The binder covers a mixed surface on a DUF1828 domain-containing protein from Acidobacteriota: hydrophobic side chains on strands and helices, a polar loop, and a few charged helical positions. All structures and effects described here come from a structural model, so they are plausible predictions that no measurement has verified.

Target sequence: MSYLVTPFEVTSKALPGPVRVRFVHLFPGIATRHSDTMDCVFLADGRRVIVAISCSDLTRLREREHRPLSDQQLADLAALLLRRTLEQGNDPTQSELFLGGDQLIALARELRYL

Starting minibinder, 93 residues: SDVSEEEIKEIKKLLKKQFKLLFKLYKKKDEKYIVKFVKYARKLRDIVGPELFNVEAIEEFLEEGKLRGIRYALEWLVRKYGLDIDSDKIINN

Co-folded model of the target and the binder:
């Protein structure tokens, strides 16, 4: 699913110029990184970024809501976290961005998926 | 993506067996079920490729009891191949 998120641009006072973001794919982290996550992979100005969403926290949310978040919803949550990170002037390419716990819930509420 | 109709049917069969074993492992960690799961996982890897399905990582997760990540990986394959599998029905039986 290589097009779940429409390409977007991030600008902020903390950035020297616009950053162009493109979605690559959503993929289980166990397969590539031995990670208990669902990974959303982006390119930020051509540099690889991983947003890793905790499978444990996704399961907790799934059990509470009686339905899983869709792949579209996961990708949207990951894109929002990446946008916020870039807006703050943080470099998302040095390590994966992790999404879980209260932050996962807060972003899901913000996008009205809860 | 380069799999035949016969291979898709085998993928579906293997995934159903793996979901059933995962349910048993949710109830009780048992080496016998881990061994069977890994055997099916190897057959699945031989069809879908090691890039999509890493048996060594799955074996580590099984031993560590990290069953949730395995579930999400199997469900991802269900969606990738457009399979009509309801894992909630299998796992909760």
């Amino acid at each position: 699913m290589s097009y779940l998120v429409t390409p977007f641009e991030v600008t902020s006072k903390a950035l020297p110029g616009p950053v162009r973001v493109r979605f690559v794919h959503l993929f289980p982290g166990i397969a590539t990184r031995h990670s208990d996550t669902m990974d959303c992979v982006f390119l930020a100005d051509g540099r690889r970024v991983i947003v890793a969403i905790s499978c444990s926290d996704l399961t907790r949310l799934r059990e509470r809501e009686h339905r899983p978040l869709s792949d579209q919803q996961l990708a949207d949550l990951a894109a929002l976290l990446l946008r916020r990170t870039l807006e703050q002037g943080n470099d998302p390419t040095q390590s994966e961005l992790f999404l879980g716990g209260d932050q996962l819930i807060a972003l899901a509420r913000e996008l009205r998926y809860l | 993506s380069d799999v035949s109709e016969e291979e898709i049917k085998e993928i579906k069969k293997l995934l159903k067996k793996q979901f059933k074993l995962l349910f048993k492992l949710y109830k009780k960690k048992d080496e016998k079920y881990i061994v069977k799961f890994v055997k099916y996982a190897r057959k699945l890897r031989d069809i879908v490729g090691p890039e999509l399905f890493n048996v060594e990582a799955i074996e580590e997760f099984l031993e560590e009891g990290k069953l949730r990540g395995i579930r999400y990986a199997l469900e991802w394959l269900v969606r990738k191949y457009g399979l009509d599998i309801d894992s909630d029905k299998i796992i909760n039986n």

The binder meets the target mainly through helices 3 and 4 and the loop before them. Each candidate is made from, and compared with, the current lead, initially this starting design. Mutations always refer to the binder.

The first candidate combines A57L and D88Y. Ala57, in helix 3, rests against target Ile30 and His34, while Asp88, in helix 5, forms a salt bridge with target Arg62. Predicted affinity is much lower. Leu57 trades Ile30 for target Thr32 and Arg33, and Tyr88 only grazes Arg62. Crowding, the lost charge pair or both may be responsible.

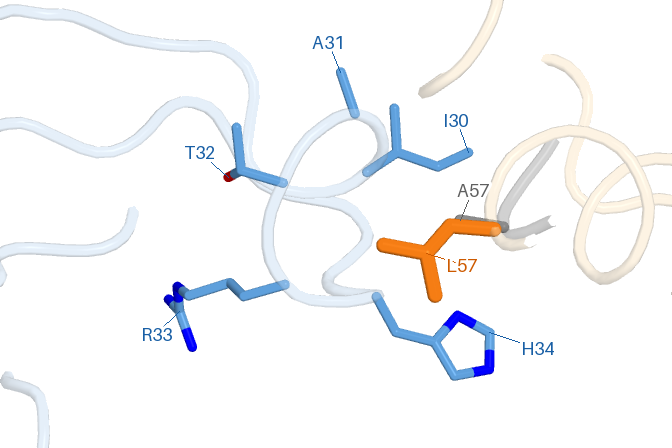
A57L beside target Ile30 and His34, with the old side chain gray, the new one orange and target residues blue. Each close-up shows one of several predicted models, with close polar atoms joined by dashes; the text goes by what most predictions agree on, which may be fewer bonds.

Next come E60M and R71M. Glu60, in helix 3, hydrogen-bonds to target His34, and Arg71, in helix 4, sits near the similarly charged target Arg62. Predicted binding is much weaker. Neither methionine makes much contact, so losing the hydrogen bond may outweigh any relief from repulsion.

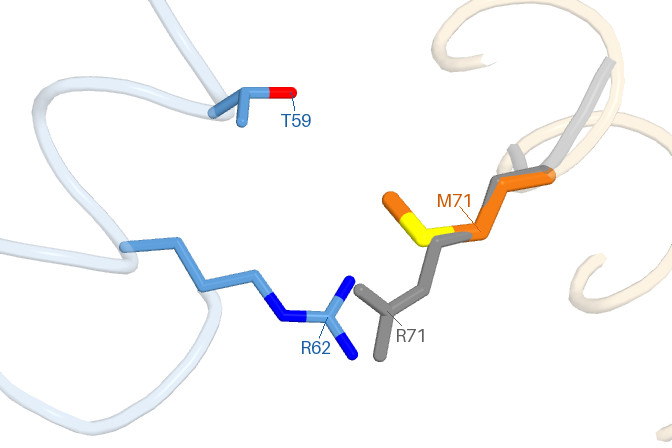
R71M near target Thr59 and Arg62.

L52M changes a loop residue lying against target Phe27, and E64K a helix 3 residue without a steady partner. Predicted affinity is essentially unchanged. Met52 still covers Phe27 and Lys64 stays free, suggesting that either hydrophobic chain serves at position 52.

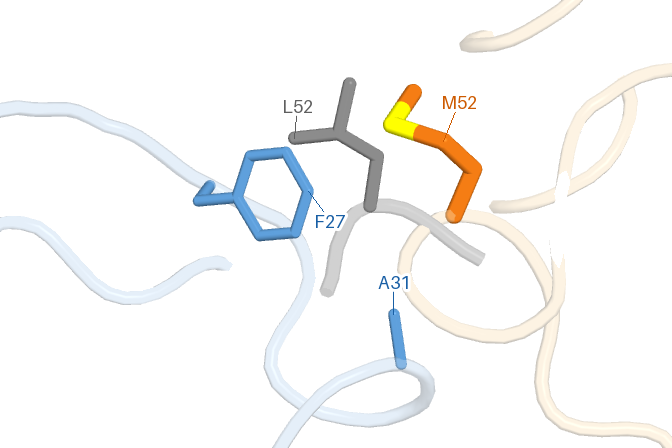
L52M with target Phe27 and Ala31.

A73D and W76V both alter helix 4. Ala73 touches target Pro28, while Trp76 lies against target Phe27 and Pro28 and hydrogen-bonds to the Leu26 backbone. This candidate is predicted to bind far more weakly, and it cannot be placed reliably. A charge facing a hydrophobic strand and the loss of a broad ring are both plausible causes.

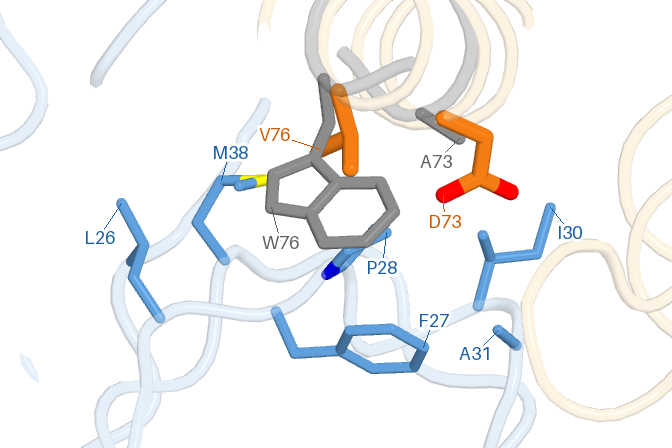
W76V and A73D laid onto the earlier design's pose, with target Leu26, Phe27 and Pro28.

F61A comes with Y72F. Phe61, in helix 3, spans target Ile30, His34, Ser35 and Asp36, and Tyr72, in helix 4, nestles among target Met38, Cys55 and Leu58. The modelled interaction gets much weaker. Phe72 keeps those neighbors, but Ala61 reaches only Ile30 and nearby contacts rearrange. Reduced loop coverage or the missing hydroxyl could matter.

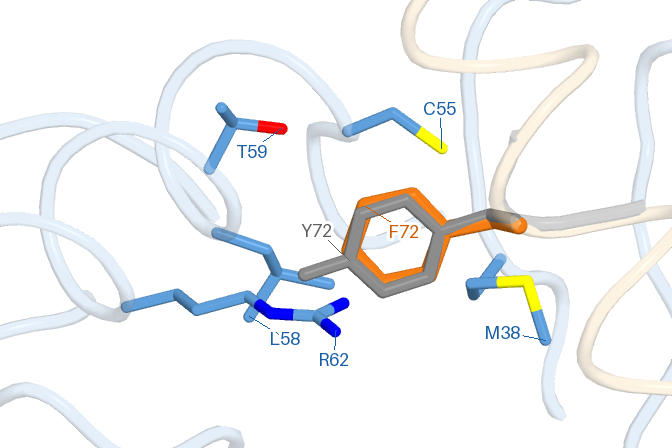
Y72F among target Met38, Cys55 and Leu58.

Y72E changes the same tyrosine, alongside S87W at a helix 5 serine that just brushes target Arg62. The pair is expected to reduce affinity sharply. No dependable pose emerges, though a carboxylate would probably suit the tyrosine's hydrophobic surroundings poorly.

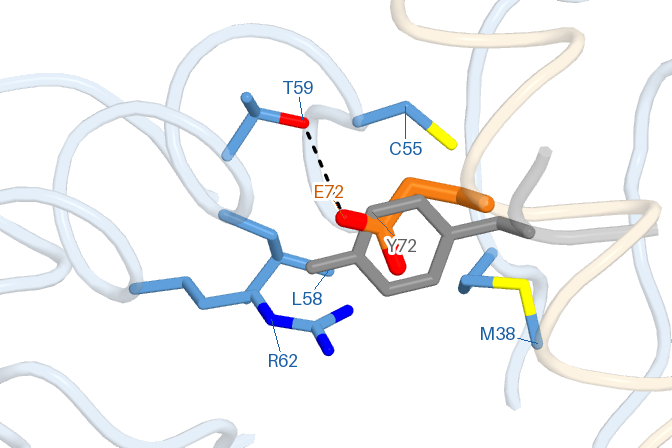
Y72E with target Met38, Cys55 and Leu58.

E60Q and W76R replace the hydrogen-bond partners of target His34 and Leu26, respectively. Predicted binding is far weaker. The binder adopts a different pose, with Gln60 unengaged and Arg76 meeting target Gly17, Pro18 and Asp45. The shift suggests that one or both original residues help hold the binder in place.

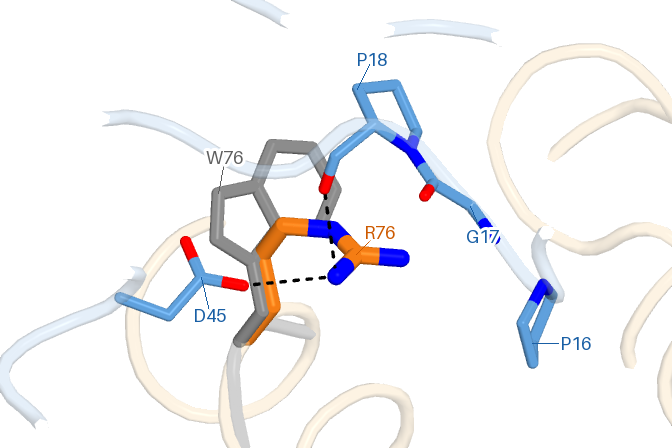
W76R near target Gly17, Pro18 and Asp45, with the old binder laid onto the new pose.

F23K alters a helix 1 residue with no lasting target contact, and N54D a loop residue that touches target Ala31 and hydrogen-bonds to its backbone. Predicted affinity is higher, and this becomes the current lead. Asp54 now bonds to target His34, while Lys23 stays off the interface. Either the new bond or a more polar helix 1 could help.

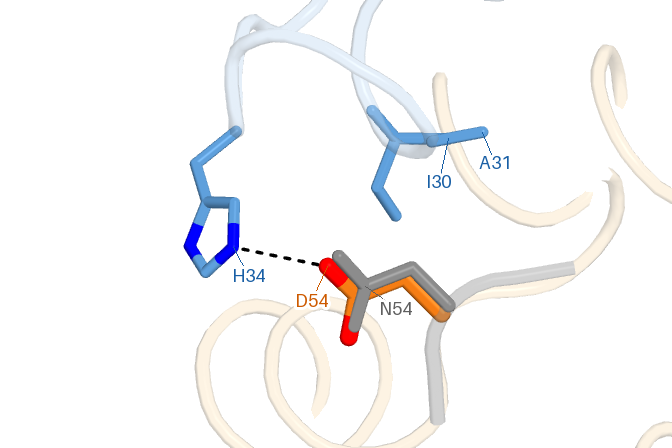
N54D beside target Ile30, Ala31 and His34.

F61I and Y72D replace the rings facing the target's His34 loop and Met38 patch. The candidate is predicted to bind much more weakly. Its placement is uncertain, but it gives up considerable aromatic surface and may bring a charge into a hydrophobic site.

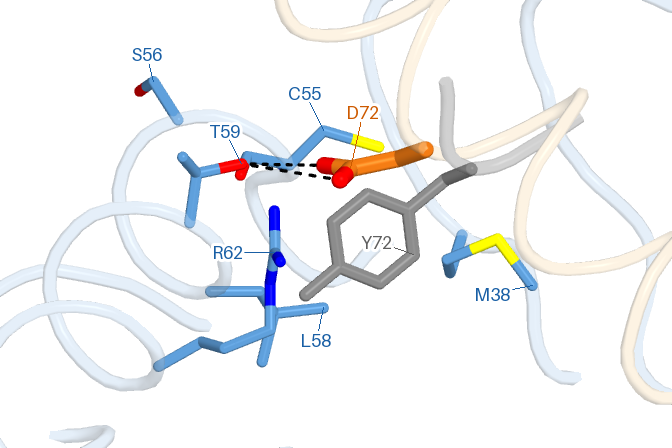
Y72D with target Met38, Cys55 and Leu58.

Y72Q alone changes the residue lying against target Met38, Cys55 and Leu58. Predicted affinity is far lower, again without a reliable pose. Since glutamine is neutral, this patch appears to need the ring's hydrophobic bulk, beyond simply an absence of charge.

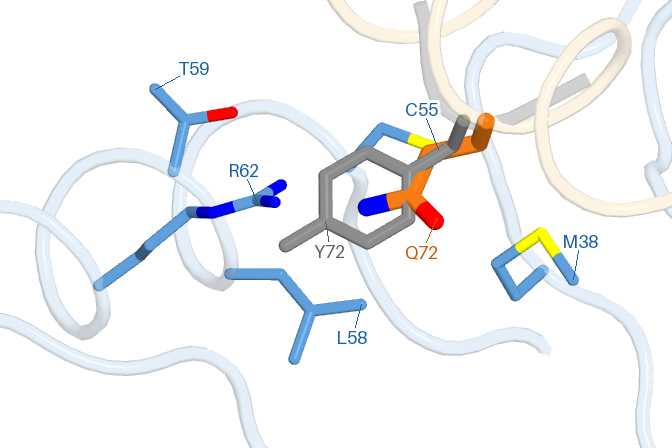
Y72Q with target Met38, Cys55 and Leu58.

F53V shrinks a loop residue that has no steady contact with the target. The modelled interaction gets stronger, and the mutation is carried forward. Val53 is also unengaged, but binder Trp76 now reaches target Met38. The effect is probably indirect, perhaps a small adjustment in how the binder sits.

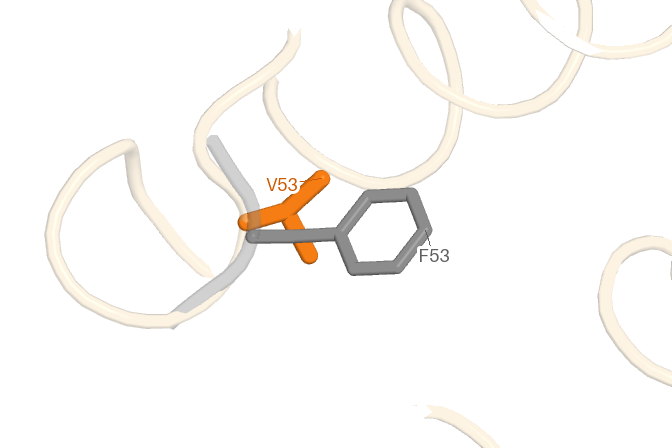
F53V, with no target residue close enough to be drawn.

D54I and D88E change the aspartates that bond to target His34 and Arg62, respectively. Together they are expected to reduce affinity greatly. Ile54 touches target Ala31, Glu88 scarcely meets Arg62, and binder Glu60 also loses its bond to His34. The loss of these polar links is the likely cost, and even keeping the charge does not preserve the salt bridge.

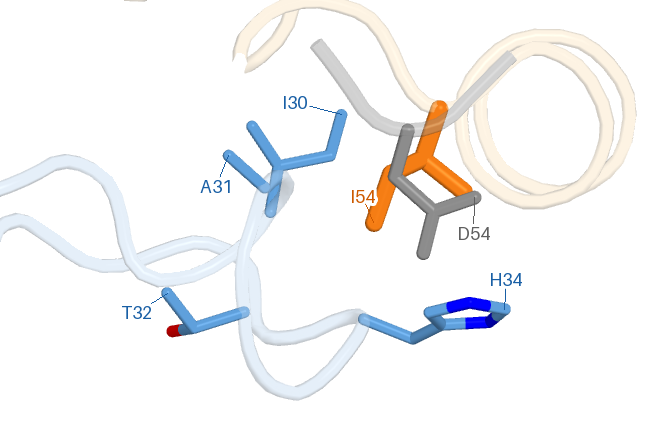
D54I beside target Ala31 and His34.

E60S shortens a partner of target His34, while I70W enlarges a helix 4 residue that skims target Ile30. Predicted binding is much weaker. Trp70 settles against Ile30, but Ser60 makes no steady contact. Serine may be too short to reach His34, or the tryptophan too bulky for its surroundings.

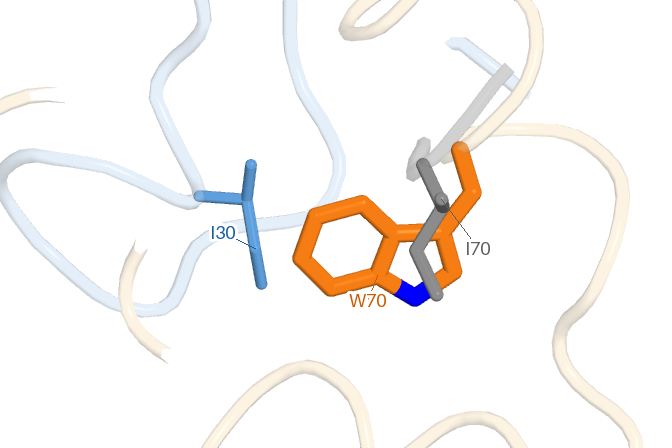
I70W next to target Ile30.

D54N restores asparagine where Asp54 bonds to target His34, and R68D reverses the charge of a helix 4 residue touching target Ser56 and Thr59. The candidate is predicted to bind more tightly and becomes the current lead. Asn54 bonds to both target His34 and the Ala31 backbone. Asp68 contacts target Cys55 and Ser56 and bonds to Thr59, while binder Tyr72 gains a bond to target Arg62. This richer hydrogen-bond network may explain the gain, though neither mutation can be credited alone.

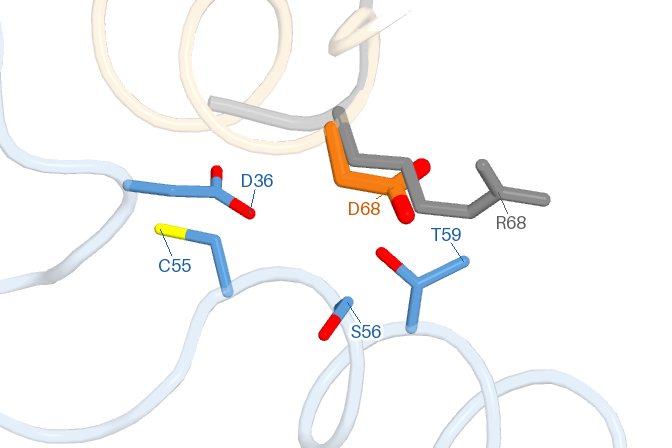
R68D with target Cys55, Ser56 and Thr59.

F61K replaces the ring covering target Ile30 and the His34 loop. Predicted affinity stays about the same. Lys61 keeps the Ile30 contact and hydrogen-bonds to the His34 backbone, so its long chain and polar tip seem to compensate. The current lead retains Phe61.

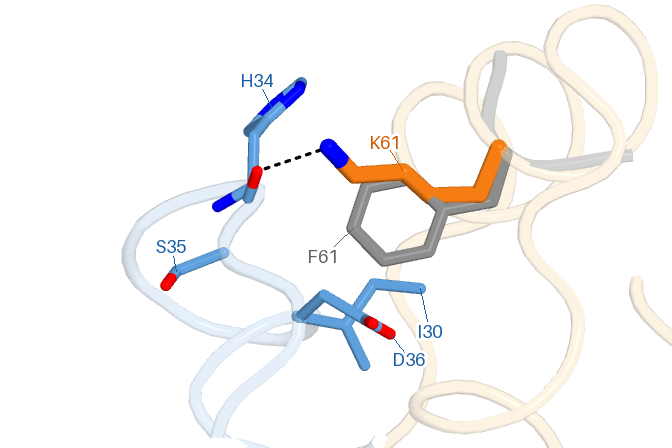
F61K beside target Ile30, His34, Ser35 and Asp36.

A57M and Y72L change the alanine against target Ile30 and His34 and the tyrosine linking the target's Met38 patch with Arg62. The modelled interaction gets weaker. Met57 loses Ile30, and Leu72 keeps the patch but loses Arg62. Binder Asn54 and Asp68 also give up hydrogen bonds, suggesting a wider disturbance of the fit.

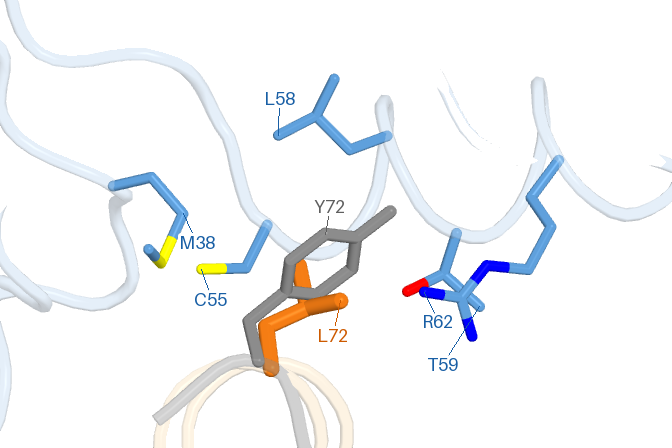
Y72L with target Met38, Cys55, Leu58 and Arg62.

F61V puts a short, branched side chain in place of the ring over target Ile30 and the His34 loop. Predicted affinity is lower. Val61 touches only Ile30, and binder Asn54 loses its bond to His34. Unlike phenylalanine or lysine, valine apparently cannot reach the loop.

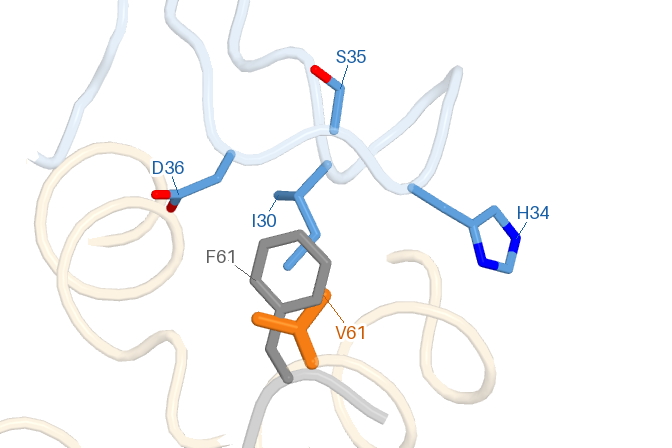
F61V beside target Ile30 and His34.

E75G removes a helix 4 side chain that forms a salt bridge with target Arg62. Predicted binding is little changed, and the current lead stands. Gly75 has no steady partner, but binder Arg71 pairs with target Glu63, which may offset the loss.

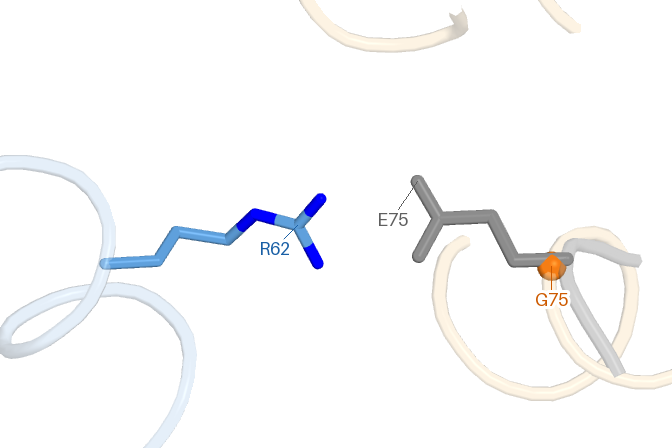
E75G near target Arg62.

L52W enlarges the residue against target Phe27, and G69I adds a side chain where the helix 4 backbone hydrogen-bonds to target Asp36. The modelled interaction gets far weaker. Trp52 still meets Phe27, while Ile69 presses against target Ile30, Asp36 and Cys55 without that backbone bond. Binder Asn54, Tyr72 and Trp76 all lose contacts, as though added bulk were wedging the surfaces apart.

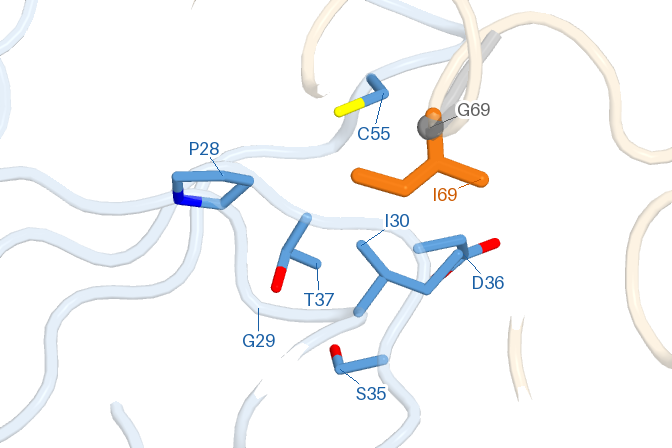
G69I among target Ile30, Asp36 and Cys55.

The best design overall carries F23K, F53V and R68D, with position 54 back to asparagine. Its predicted affinity is much higher than that of the starting design.

Final sequence: SDVSEEEIKEIKKLLKKQFKLLKKLYKKKDEKYIVKFVKYARKLRDIVGPELVNVEAIEEFLEEGKLDGIRYALEWLVRKYGLDIDSDKIINN

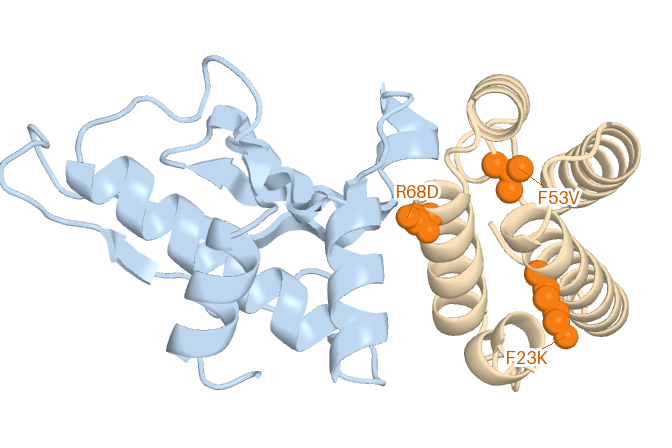
The final complex, with the target pale blue, the binder pale orange and side chains that differ from the start as orange spheres.

Against this target, the predictions favor aromatic anchors on binder helix 4: Tyr72 against target Met38, Cys55, Leu58 and Arg62, and Trp76 along the target strand from Leu26 to Pro28. The evidence is firmer for Tyr72, which is also mutated alone. Binder position 61 appears to need enough length to span target Ile30 and the His34 loop, as phenylalanine and lysine do, and position 52 accepts leucine or methionine.

Around this core, the favored polar contacts join binder Asn54 and Glu60 to target His34, binder Asp68 to target Thr59, and binder Asp88 to target Arg62, whereas binder Glu75 seems dispensable. Valine is preferred to phenylalanine at binder position 53, despite making no steady contact. The predictions argue against glutamine or acidic residues at 72 and short side chains at 61. They also suggest, from paired mutations only, avoiding bulk at binder Ala57 and Gly69 and negative charge at Ala73.